The target is the HPr domain of the multiphosphoryl transfer protein from Escherichia coli O157:H7. Its binding site spans several β-strands, the adjoining loops and one side of a helix.

Target sequence: MLTIQFLCPLPNGLHARPAWELKEQCSQWQSEITFINHRQNAKADAKSSLALIGTGTLFNDSCSLNISGSDEEQARRVLEEYIQVRFIDS

The binder is an antibody Fv with this starting sequence: VH: EVQLVQSGAEVKKPGSSVKVSCKASGGTYNFRLVSWVRQAPGQGLEWMGVIILKDGKTNYAQKFQGRVTITADESTSTAYMELSSLRSEDTAVYYCARGKGNFIYIAYWGQGTLVTVSS VL: NFMLTQPHSVSESPGKTVTISCTRSSGSIEDYPVQWYQQRPGSAPTTVIYENSNRPSGVPDRFSGSIDSSSNSASLTISGLKTEDEADYYCQSTELSNKIFVFGGGTKLTVL

Predicted starting complex, target first:
């Protein structure tokens, strides 16, 4: 299992549009991917946009993606890049 | 290449304050999290506090609560740490430590700033 | 609040392998990834491992990190030891809700 830890960069929080985009990025992989909001102590299947929205994630909340599966190394590299440069809210 | 350049060494008297700066240069990284860490001579690394950029929220180690103030000026890519009511045991090298992008782990360290507190 | 406990010192010969432990006092090591920093004498720390096992660009692959849930500990392993590896090594973890950073006490590695 590999873990990516980040601050939620979305000024309006993890609402429907960015949750759908994150779900699309996570759904490309065979690995199980769990999203954790550490302020809310909430866990979600990162391949479900409804579950992601349900975490109540707000700007600058501490988050984790836990990635576990046969393709976890490749998933981690691509998701790290996504979180670094493309996981943004306009 | 991101570089963190800190202000120069300072000699201070007991009871005074010091303000250390940390400027990021090079690269195009967005920093969200800046920590300050100190190291007394011959001692280990000691976390002092953090500032979260964009909202300016801070959290300080209990040992420094009431004496430390961490601020940032995002227009100049500079973070600051001010420590007041200095004592001889505050003699240390002070480091800024910054994340990469939105990540929480420390990716970059400044060169350190020696602050000497003596009478 | 939690503590990270490291051995005070370790030593080993060039070409051999050393492992530096980092034991977490409370909360599961699995939930709070560990970073490792190298600090050579007179220098600032540098990150050699982040998020348990990842190497930043430029860090040799002879540096590796792992965790062990049964002992609630992290380990930094350095194989093929070189004299340039002689340094202090610190583990670090974060209490994520409040962004509180905690460092281990440090381990002095001597390469003889």
């Amino acid at each position: 299992m590999l873990t990516i830890q980040f601050l939620c960069p979305l000024p309006n929080g993890l609402h429907a549009r960015p949750a759908w985009e994150l779900k699309e990025q996570c759904s490309q992989w065979q690995s199980e991917i769990t999203f954790i909001n550490h302020r809310q102590n909430a866990k979600a299947d990162a391949k479900s946009s409804l579950a992601l929205i349900g975490t109540g994630t707000l700007f600058n909340d501490s988050c984790s993606l836990n990635i576990s599966g046969s393709d976890e190394e490749q998933a981690r590299r691509v998701l790290e890049e996504y979180i670094q440069v493309r996981f943004i809210d306009s | 290449e991101v570089q963190l350049v800190q202000s120069g060494a300072e000699v201070k008297k007991p009871g005074s304050s010091v303000k250390v700066s940390c400027k990021a240069s090079g690269g195009t990284y967005n920093f969200r999290l800046v920590s300050w860490v100190r190291q007394a001579p011959g001692q280990g690394l000691e976390w002092m506090g953090v500032i979260i950029l964009k909202d300016g929220k801070t959290n300080y180690a209990q040992k420094f609560q009431g004496r430390v103030t961490i601020t940032a000026d995002e227009s100049t890519s500079t973070a600051y740490m001010e420590l007041s009511s200095l004592r001889s045991e505050d003699t240390a090298v002070y480091y800024c430590a910054r994340g990469k992008g939105n990540f929480i782990y420390i990716a970059y360290w400044g060169q350190g700033t020696l602050v000497t507190v003596s009478s | 609040n939690f503590m990270l406990t490291q051995p005070h010192s370790v030593s080993e010969s060039p070409g051999k392998t050393v492992t530096i432990s980092c034991t977490r006092s409370s909360g599961s090591i699995e939930d709070y990834p560990v970073q490792w920093y190298q600090q050579r004498p007179g220098s600032a720390p540098t990150t050699v491992i982040y998020e348990n096992s990842n190497r930043p660009s430029g860090v040799p692959d002879r540096f590796s990190g792992s965790i062990d849930s049964s002992s609630n500990s992290a380990s930094l392993t350095i194989s093929g030891l070189k004299t340039e590896d002689e340094a202090d090594y610190y583990c670090q973890s974060t209490e994520l809700s409040n962004k509180i950073f905690v460092f281990g006490g440090g381990t002095k590695l001597t390469v003889l």

Binder residues are marked HC (heavy chain) or LC (light chain) and numbered sequentially along each chain. Unmarked residues belong to the target. All structures and binding effects described here are computed, and none is measured.

In the starting model, HC Asn102 and HC Ile104 make backbone hydrogen bonds with the target's first strand, while HC Phe103 lies between that strand and the helix. Each mutant is built on the working design, the best one so far.

The first mutant combines HC L53W with LC P33H/K99L. HC Leu53 grazes Asn60, LC Pro33 rests against Thr3 and Gln5, and LC Lys99 hydrogen-bonds to the Asn60 backbone. Carrying these mutations, the binder is predicted to bind better than the start, and it becomes the working design. LC His33 keeps the proline's contacts and adds a hydrogen bond to Gln5. That bond may contribute, since HC Trp53 and LC Leu99 make little contact, but no mutation is tested alone.

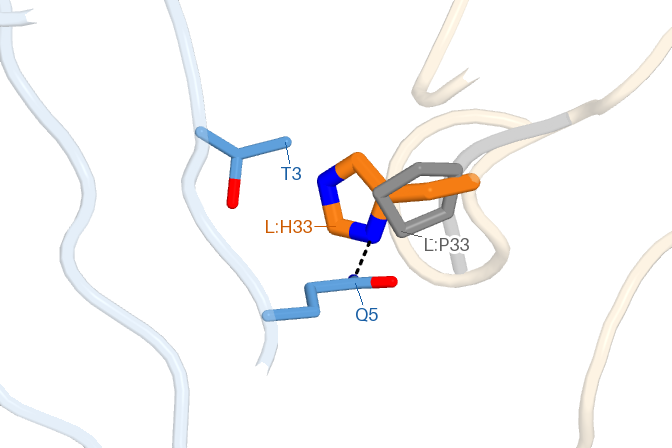
LC P33H beside Thr3 and Gln5, with the old side chain gray, the new one orange and target residues blue. Each close-up shows one of several predicted models, with close polar atoms joined by dashes; the discussion ignores those that don't recur across predictions.

The binder is next altered by HC K54F and LC E51S/N54L. HC Lys54 lies against Phe59 and LC Asn54 against Arg76. LC Glu51, though near the like-charged Glu80, bonds to the Gln5 backbone and forms a salt bridge with Arg76. The predicted grip loosens, and the mutant is dropped. LC Leu54 still meets Arg76, but HC Phe54 leaves Phe59 and LC Ser51 only brushes Thr3. Losing the glutamate's polar bonds is a plausible cause.

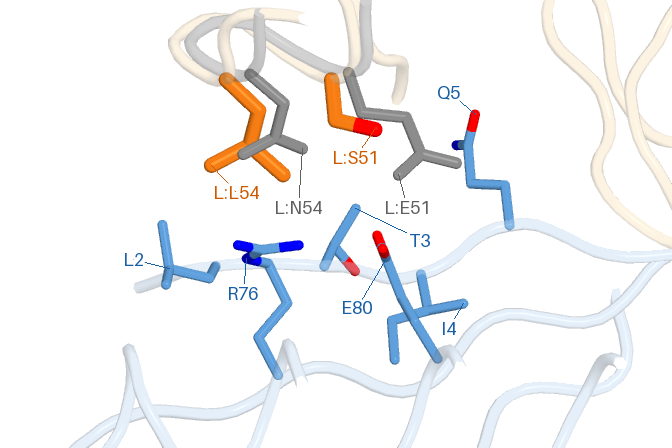
LC E51S/N54L with target residues including Thr3, Gln5, Arg76 and Glu80.

HC I52F/N102I/I104Q changes the middle of the interface. HC Ile52 touches Leu7 and Asn60, HC Asn102 touches Pro9 and bonds to the Ile83 backbone, and HC Ile104 covers Gln5, Phe6 and Leu7. This variant is expected to bind far less strongly and is discarded. HC Phe52 keeps the old contacts, HC Ile102 trades the Ile83 bond for nonpolar contact, and HC Gln104 bonds to Ser62 and the Phe6 backbone. Nearby, HC Phe103 loses Ile4 and Ile83. The new bonds may not repay the disturbed packing and the burial of a polar amide.

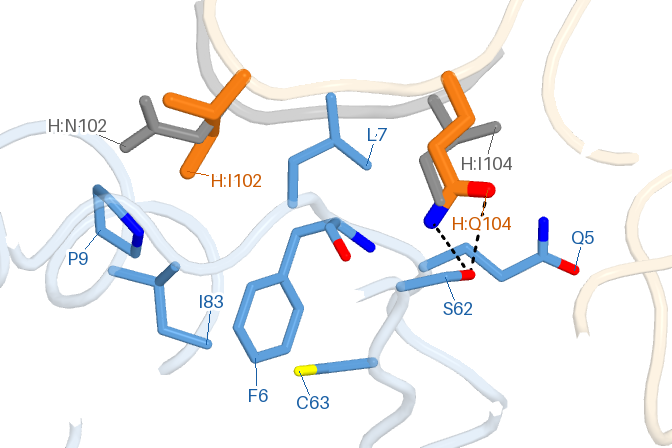
HC N102I/I104Q with target residues including Gln5, Phe6, Leu7, Ser62 and Ile83.

Another mutant joins HC R32L to LC N54G/L99Q. HC Arg32 touches Leu7 and bonds to Asn60 and the Cys8 backbone, LC Asn54 meets Arg76, and LC Leu99 grazes Leu7 and Ser62. Upon these mutations, the modelled complex forms far less readily, so the working design stands. LC Gln99 bonds to Ser62, but HC Leu32 and LC Gly54 have no lasting contact. The loss of arginine's reach and hydrogen-bond donors probably contributes.

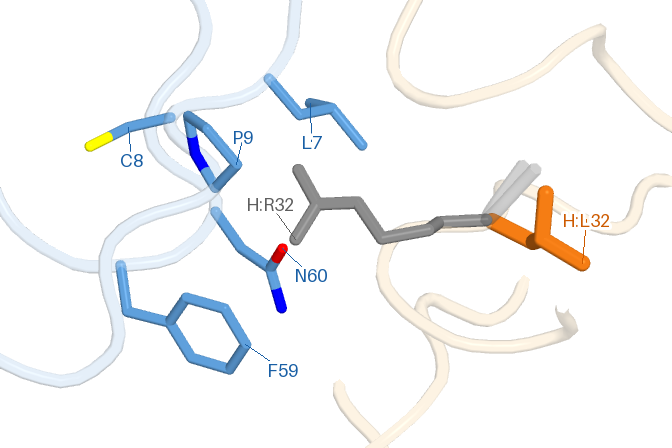
HC R32L with Leu7, Cys8, Pro9, Phe59 and Asn60.

HC R32L/N102F with LC E51L replaces side chains that bond to Cys8 and Asn60, to Ile83, and to Gln5 and Arg76, respectively. In this binder, the combination greatly reduces predicted binding and is not kept. HC Leu32 again loses contact. HC Phe102 lies against Pro9, Gln84 and Ile88, and LC Leu51 against Gln5. Nonpolar contact seems a poor substitute for the polar bonds removed.

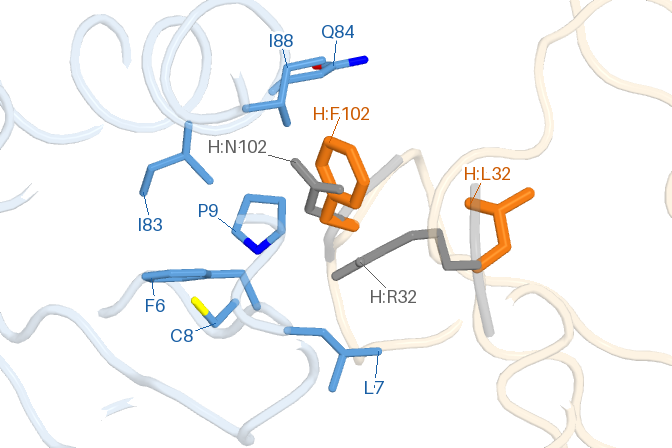
HC R32L/N102F with target residues including Leu7, Cys8, Pro9, Ile83, Gln84 and Ile88.

HC N102I is then paired with LC S53Y/N54Q. HC Asn102 bonds to the Ile83 backbone, LC Ser53 skims Leu2, and LC Asn54 touches Arg76. Carrying this set, the binder is predicted to bind worse than the working design, which stays. LC Tyr53 settles against Leu2 and LC Gln54 bonds to Arg76. HC Ile102 keeps its backbone pairing with Leu7, but its side chain cannot hydrogen-bond to Ile83. The bonds from HC Arg32 to Asn60 and from LC Glu51 to Gln5 also vanish, and these losses may outweigh the gains.

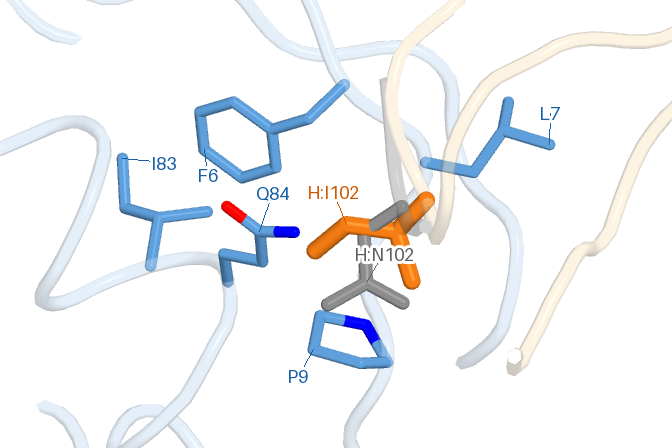
HC N102I with Phe6, Leu7, Pro9, Ile83 and Gln84.

The binder is altered by HC F103K and LC N54Q/L99K. HC Phe103 sits among Ile4, Glu80, Ile83 and Gln84, LC Asn54 meets Arg76, and LC Leu99 grazes Leu7 and Ser62. The computed grip stays about as it was, and the mutant is not adopted. HC Lys103 forms a salt bridge with Glu80 and LC Lys99 reaches Leu7 and the Asn60 backbone, while LC Gln54 has no stable partner. The new bonds may offset the lost aromatic packing and the loss of HC Ile104's backbone bond to Gln5.

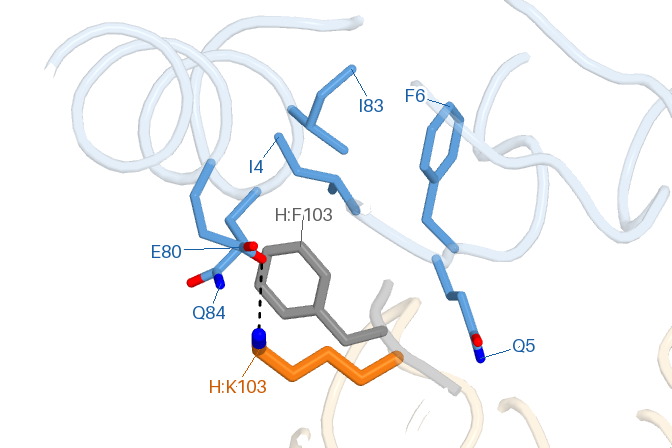
HC F103K with target residues including Ile4, Glu80, Ile83 and Gln84.

The next mutant has HC D55Y and LC H33L/T94S. HC Asp55 hydrogen-bonds to Asn60 and LC His33 to Gln5, while LC Thr94 has no regular target contact. This variant is expected to bind far less strongly and is set aside. HC Tyr55 leans on Phe59, LC Leu33 touches Thr3 and Gln5, and LC Ser94 stays out of contact. The target's amides lose these hydrogen-bond partners, a likely cost that cannot be assigned to one mutation.

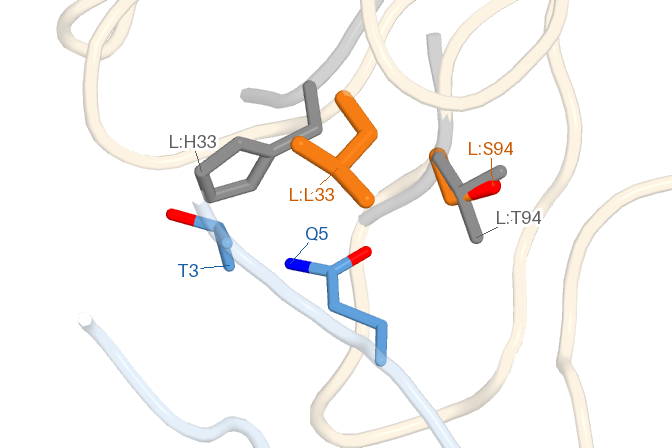
LC H33L/T94S with Thr3 and Gln5.

HC R32F/L33M comes with LC E51L. HC Arg32 bonds to Cys8 and Asn60, HC Leu33 rests on Leu7, and LC Glu51 holds Gln5 and Arg76. Upon these mutations, the complex is predicted to form less readily, and they are dropped. HC Phe32 finds Pro9 and Phe59, HC Met33 hardly reaches Leu7, and LC Leu51 touches Gln5. Again, the added packing appears not to replace the polar bonds.

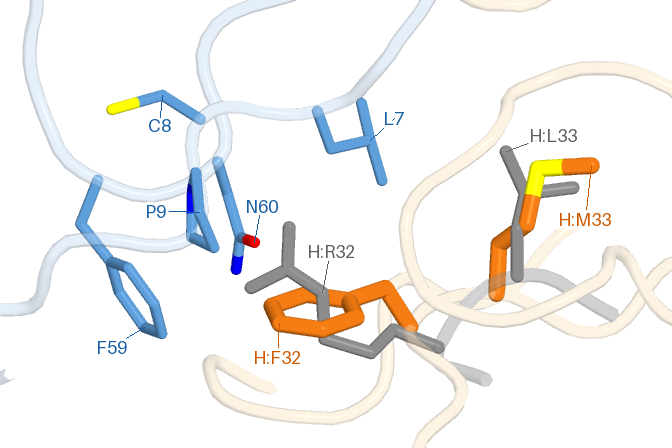
HC R32F/L33M with Leu7, Cys8, Pro9, Phe59 and Asn60.

LC H33A/N54Q/L99K replaces the histidine bonded to Gln5, the asparagine against Arg76 and the leucine skimming Leu7 and Ser62. In this binder, the set slightly boosts predicted binding and gives the new working design. LC Ala33 bonds to Gln5 through its backbone, suggesting that the histidine ring is dispensable. LC Gln54 bonds to Arg76, and LC Lys99 touches Leu7 and bonds to the Asn60 backbone. These longer polar side chains may share in the small gain.

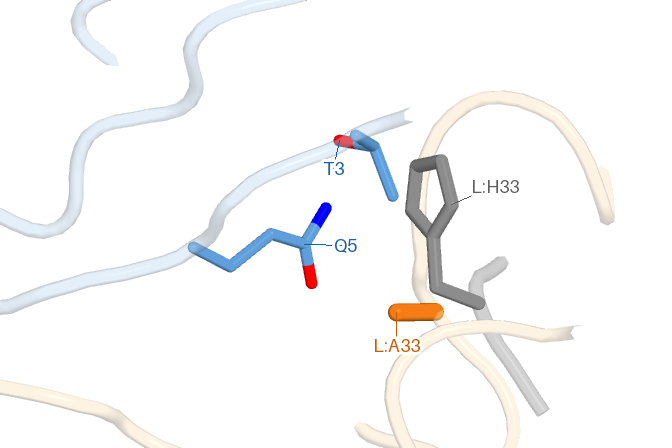
LC H33A with Thr3 and Gln5.

That design is altered by HC W53L and LC D31Y/V34A. HC Trp53 grazes Asn60, the LC Asp31 backbone bonds to Gln5, and LC Val34 makes no lasting contact. The predicted grip tightens slightly, and this mutant becomes the working design. LC Tyr31 lies against Ile36 and His38 and hydrogen-bonds to the latter, while the LC Tyr32 backbone takes over bonding to Gln5. HC Leu53 and LC Ala34 add no contacts, so the new tyrosine offers the most visible explanation, though its effect is not isolated.

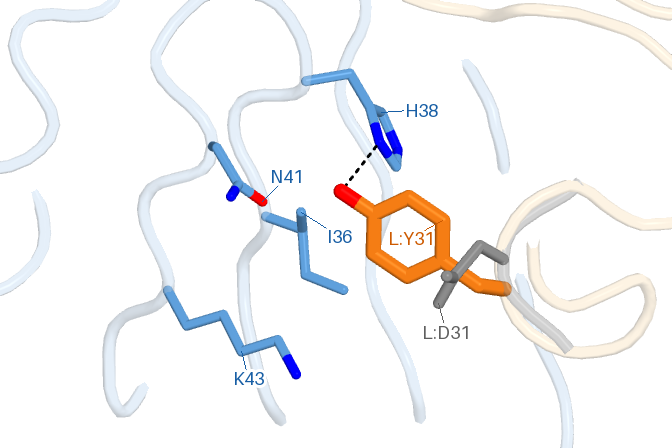
LC D31Y with Ile36, His38, Asn41 and Lys43.

HC K54G/F103R is combined with LC Y31D. HC Lys54 touches Phe59, HC Phe103 lies between Ile4 and the helix, and LC Tyr31 covers Ile36 and His38. Carrying these mutations, the binder is predicted to bind much like the working design, which is retained. HC Arg103 forms a salt bridge with Glu80 and bonds to Gln84 and the Gln5 backbone, but approaches the positive Arg76. Its gains may balance the fading contacts of HC Gly54 and LC Asp31.

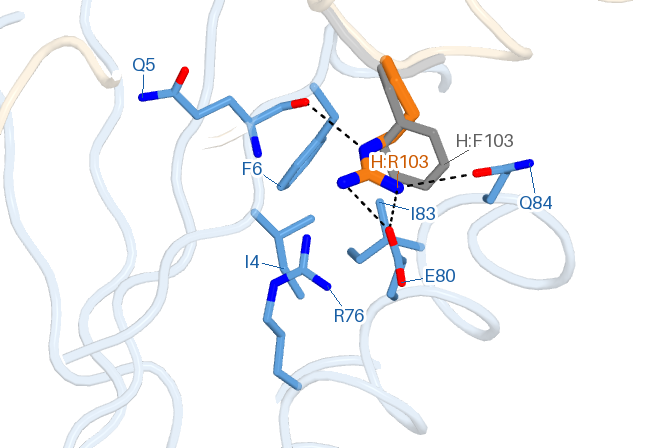
HC F103R with target residues including Gln5, Arg76, Glu80 and Gln84.

HC K54G/F103K with LC Y31D replaces the same residues, facing Phe59, the helix and His38, now with lysine at HC 103. This variant is expected to bind about as strongly as the working design and is not carried forward. HC Lys103 pairs with Glu80 near Arg76 and bonds to the Gln5 backbone, while LC Asp31 forms a salt bridge with Lys43. Charge pairing again seems to compensate for lost aromatic contact without surpassing it.

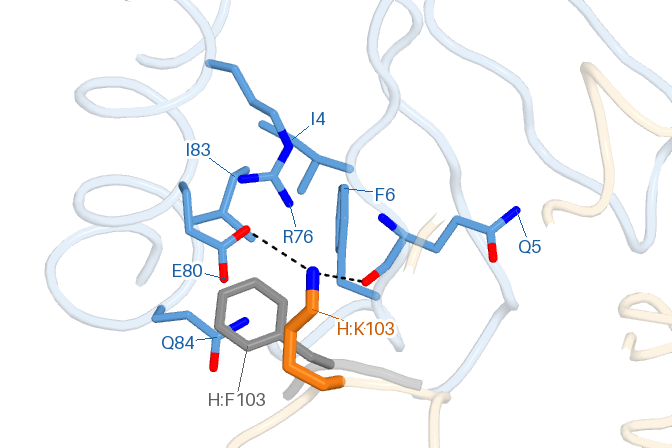
HC F103K with target residues including Gln5, Arg76, Glu80 and Gln84.

HC K100P accompanies LC A33V/T94S. HC Lys100 brushes Gln84, LC Ala33 now only skims Thr3 and Gln5, and LC Thr94 has no target partner. Upon these mutations, the modelled complex forms about as readily, leaving the working design in place. LC Val33 fits more closely against Thr3 and Gln5, while HC Pro100 and LC Ser94 make no stable contact. The bonds from LC Tyr32 to Gln5 and from LC Tyr50 to Glu80 disappear, perhaps cancelling the added packing.

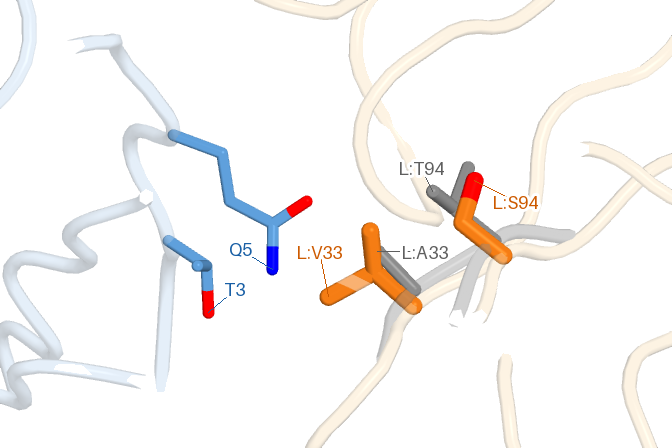
LC A33V/T94S with Thr3 and Gln5.

The best design overall differs from the start by LC D31Y/P33A/V34A/N54Q, since HC Leu53 and LC Lys99 are both restored. It is predicted to bind far better than the start, with a confidently modelled interface.

Final sequence: VH: EVQLVQSGAEVKKPGSSVKVSCKASGGTYNFRLVSWVRQAPGQGLEWMGVIILKDGKTNYAQKFQGRVTITADESTSTAYMELSSLRSEDTAVYYCARGKGNFIYIAYWGQGTLVTVSS VL: NFMLTQPHSVSESPGKTVTISCTRSSGSIEYYAAQWYQQRPGSAPTTVIYENSQRPSGVPDRFSGSIDSSSNSASLTISGLKTEDEADYYCQSTELSNKIFVFGGGTKLTVL

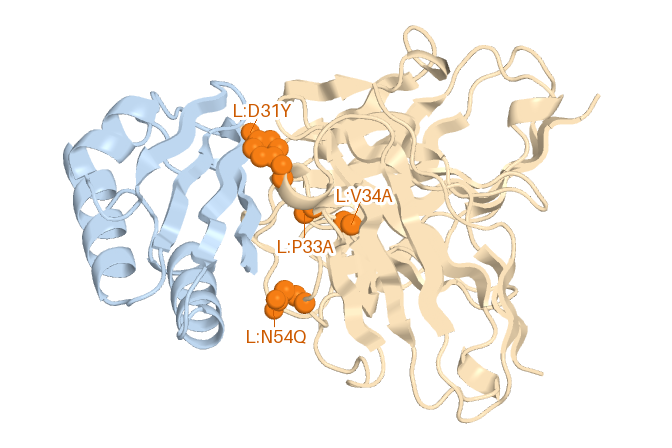
The final complex, with the target pale blue, the binder pale orange and side chains that differ from the start as orange spheres.

Against this target, the predictions favor a binder that follows the Gln5 to Leu7 strand with polar HC Asn102 and nonpolar HC Ile104, while HC Leu33 covers Leu7. HC 103 suits phenylalanine, although lysine or arginine paired with Glu80 is tolerated in the combinations tried. Around this core, they favor polar partners: HC Arg32, HC Asp55 and LC Lys99 for Asn60, and LC Glu51 and LC Gln54 for Arg76. Tyrosine at LC 31 extends the interface to Ile36 and His38, and LC 33 can be small. The main thing to avoid is exchanging the hydrogen-bonding side chains at HC 32, HC 55, HC 102 or LC 51 for hydrophobic or aromatic ones. Every mutant that includes such a swap is predicted to bind worse, even where it adds packing.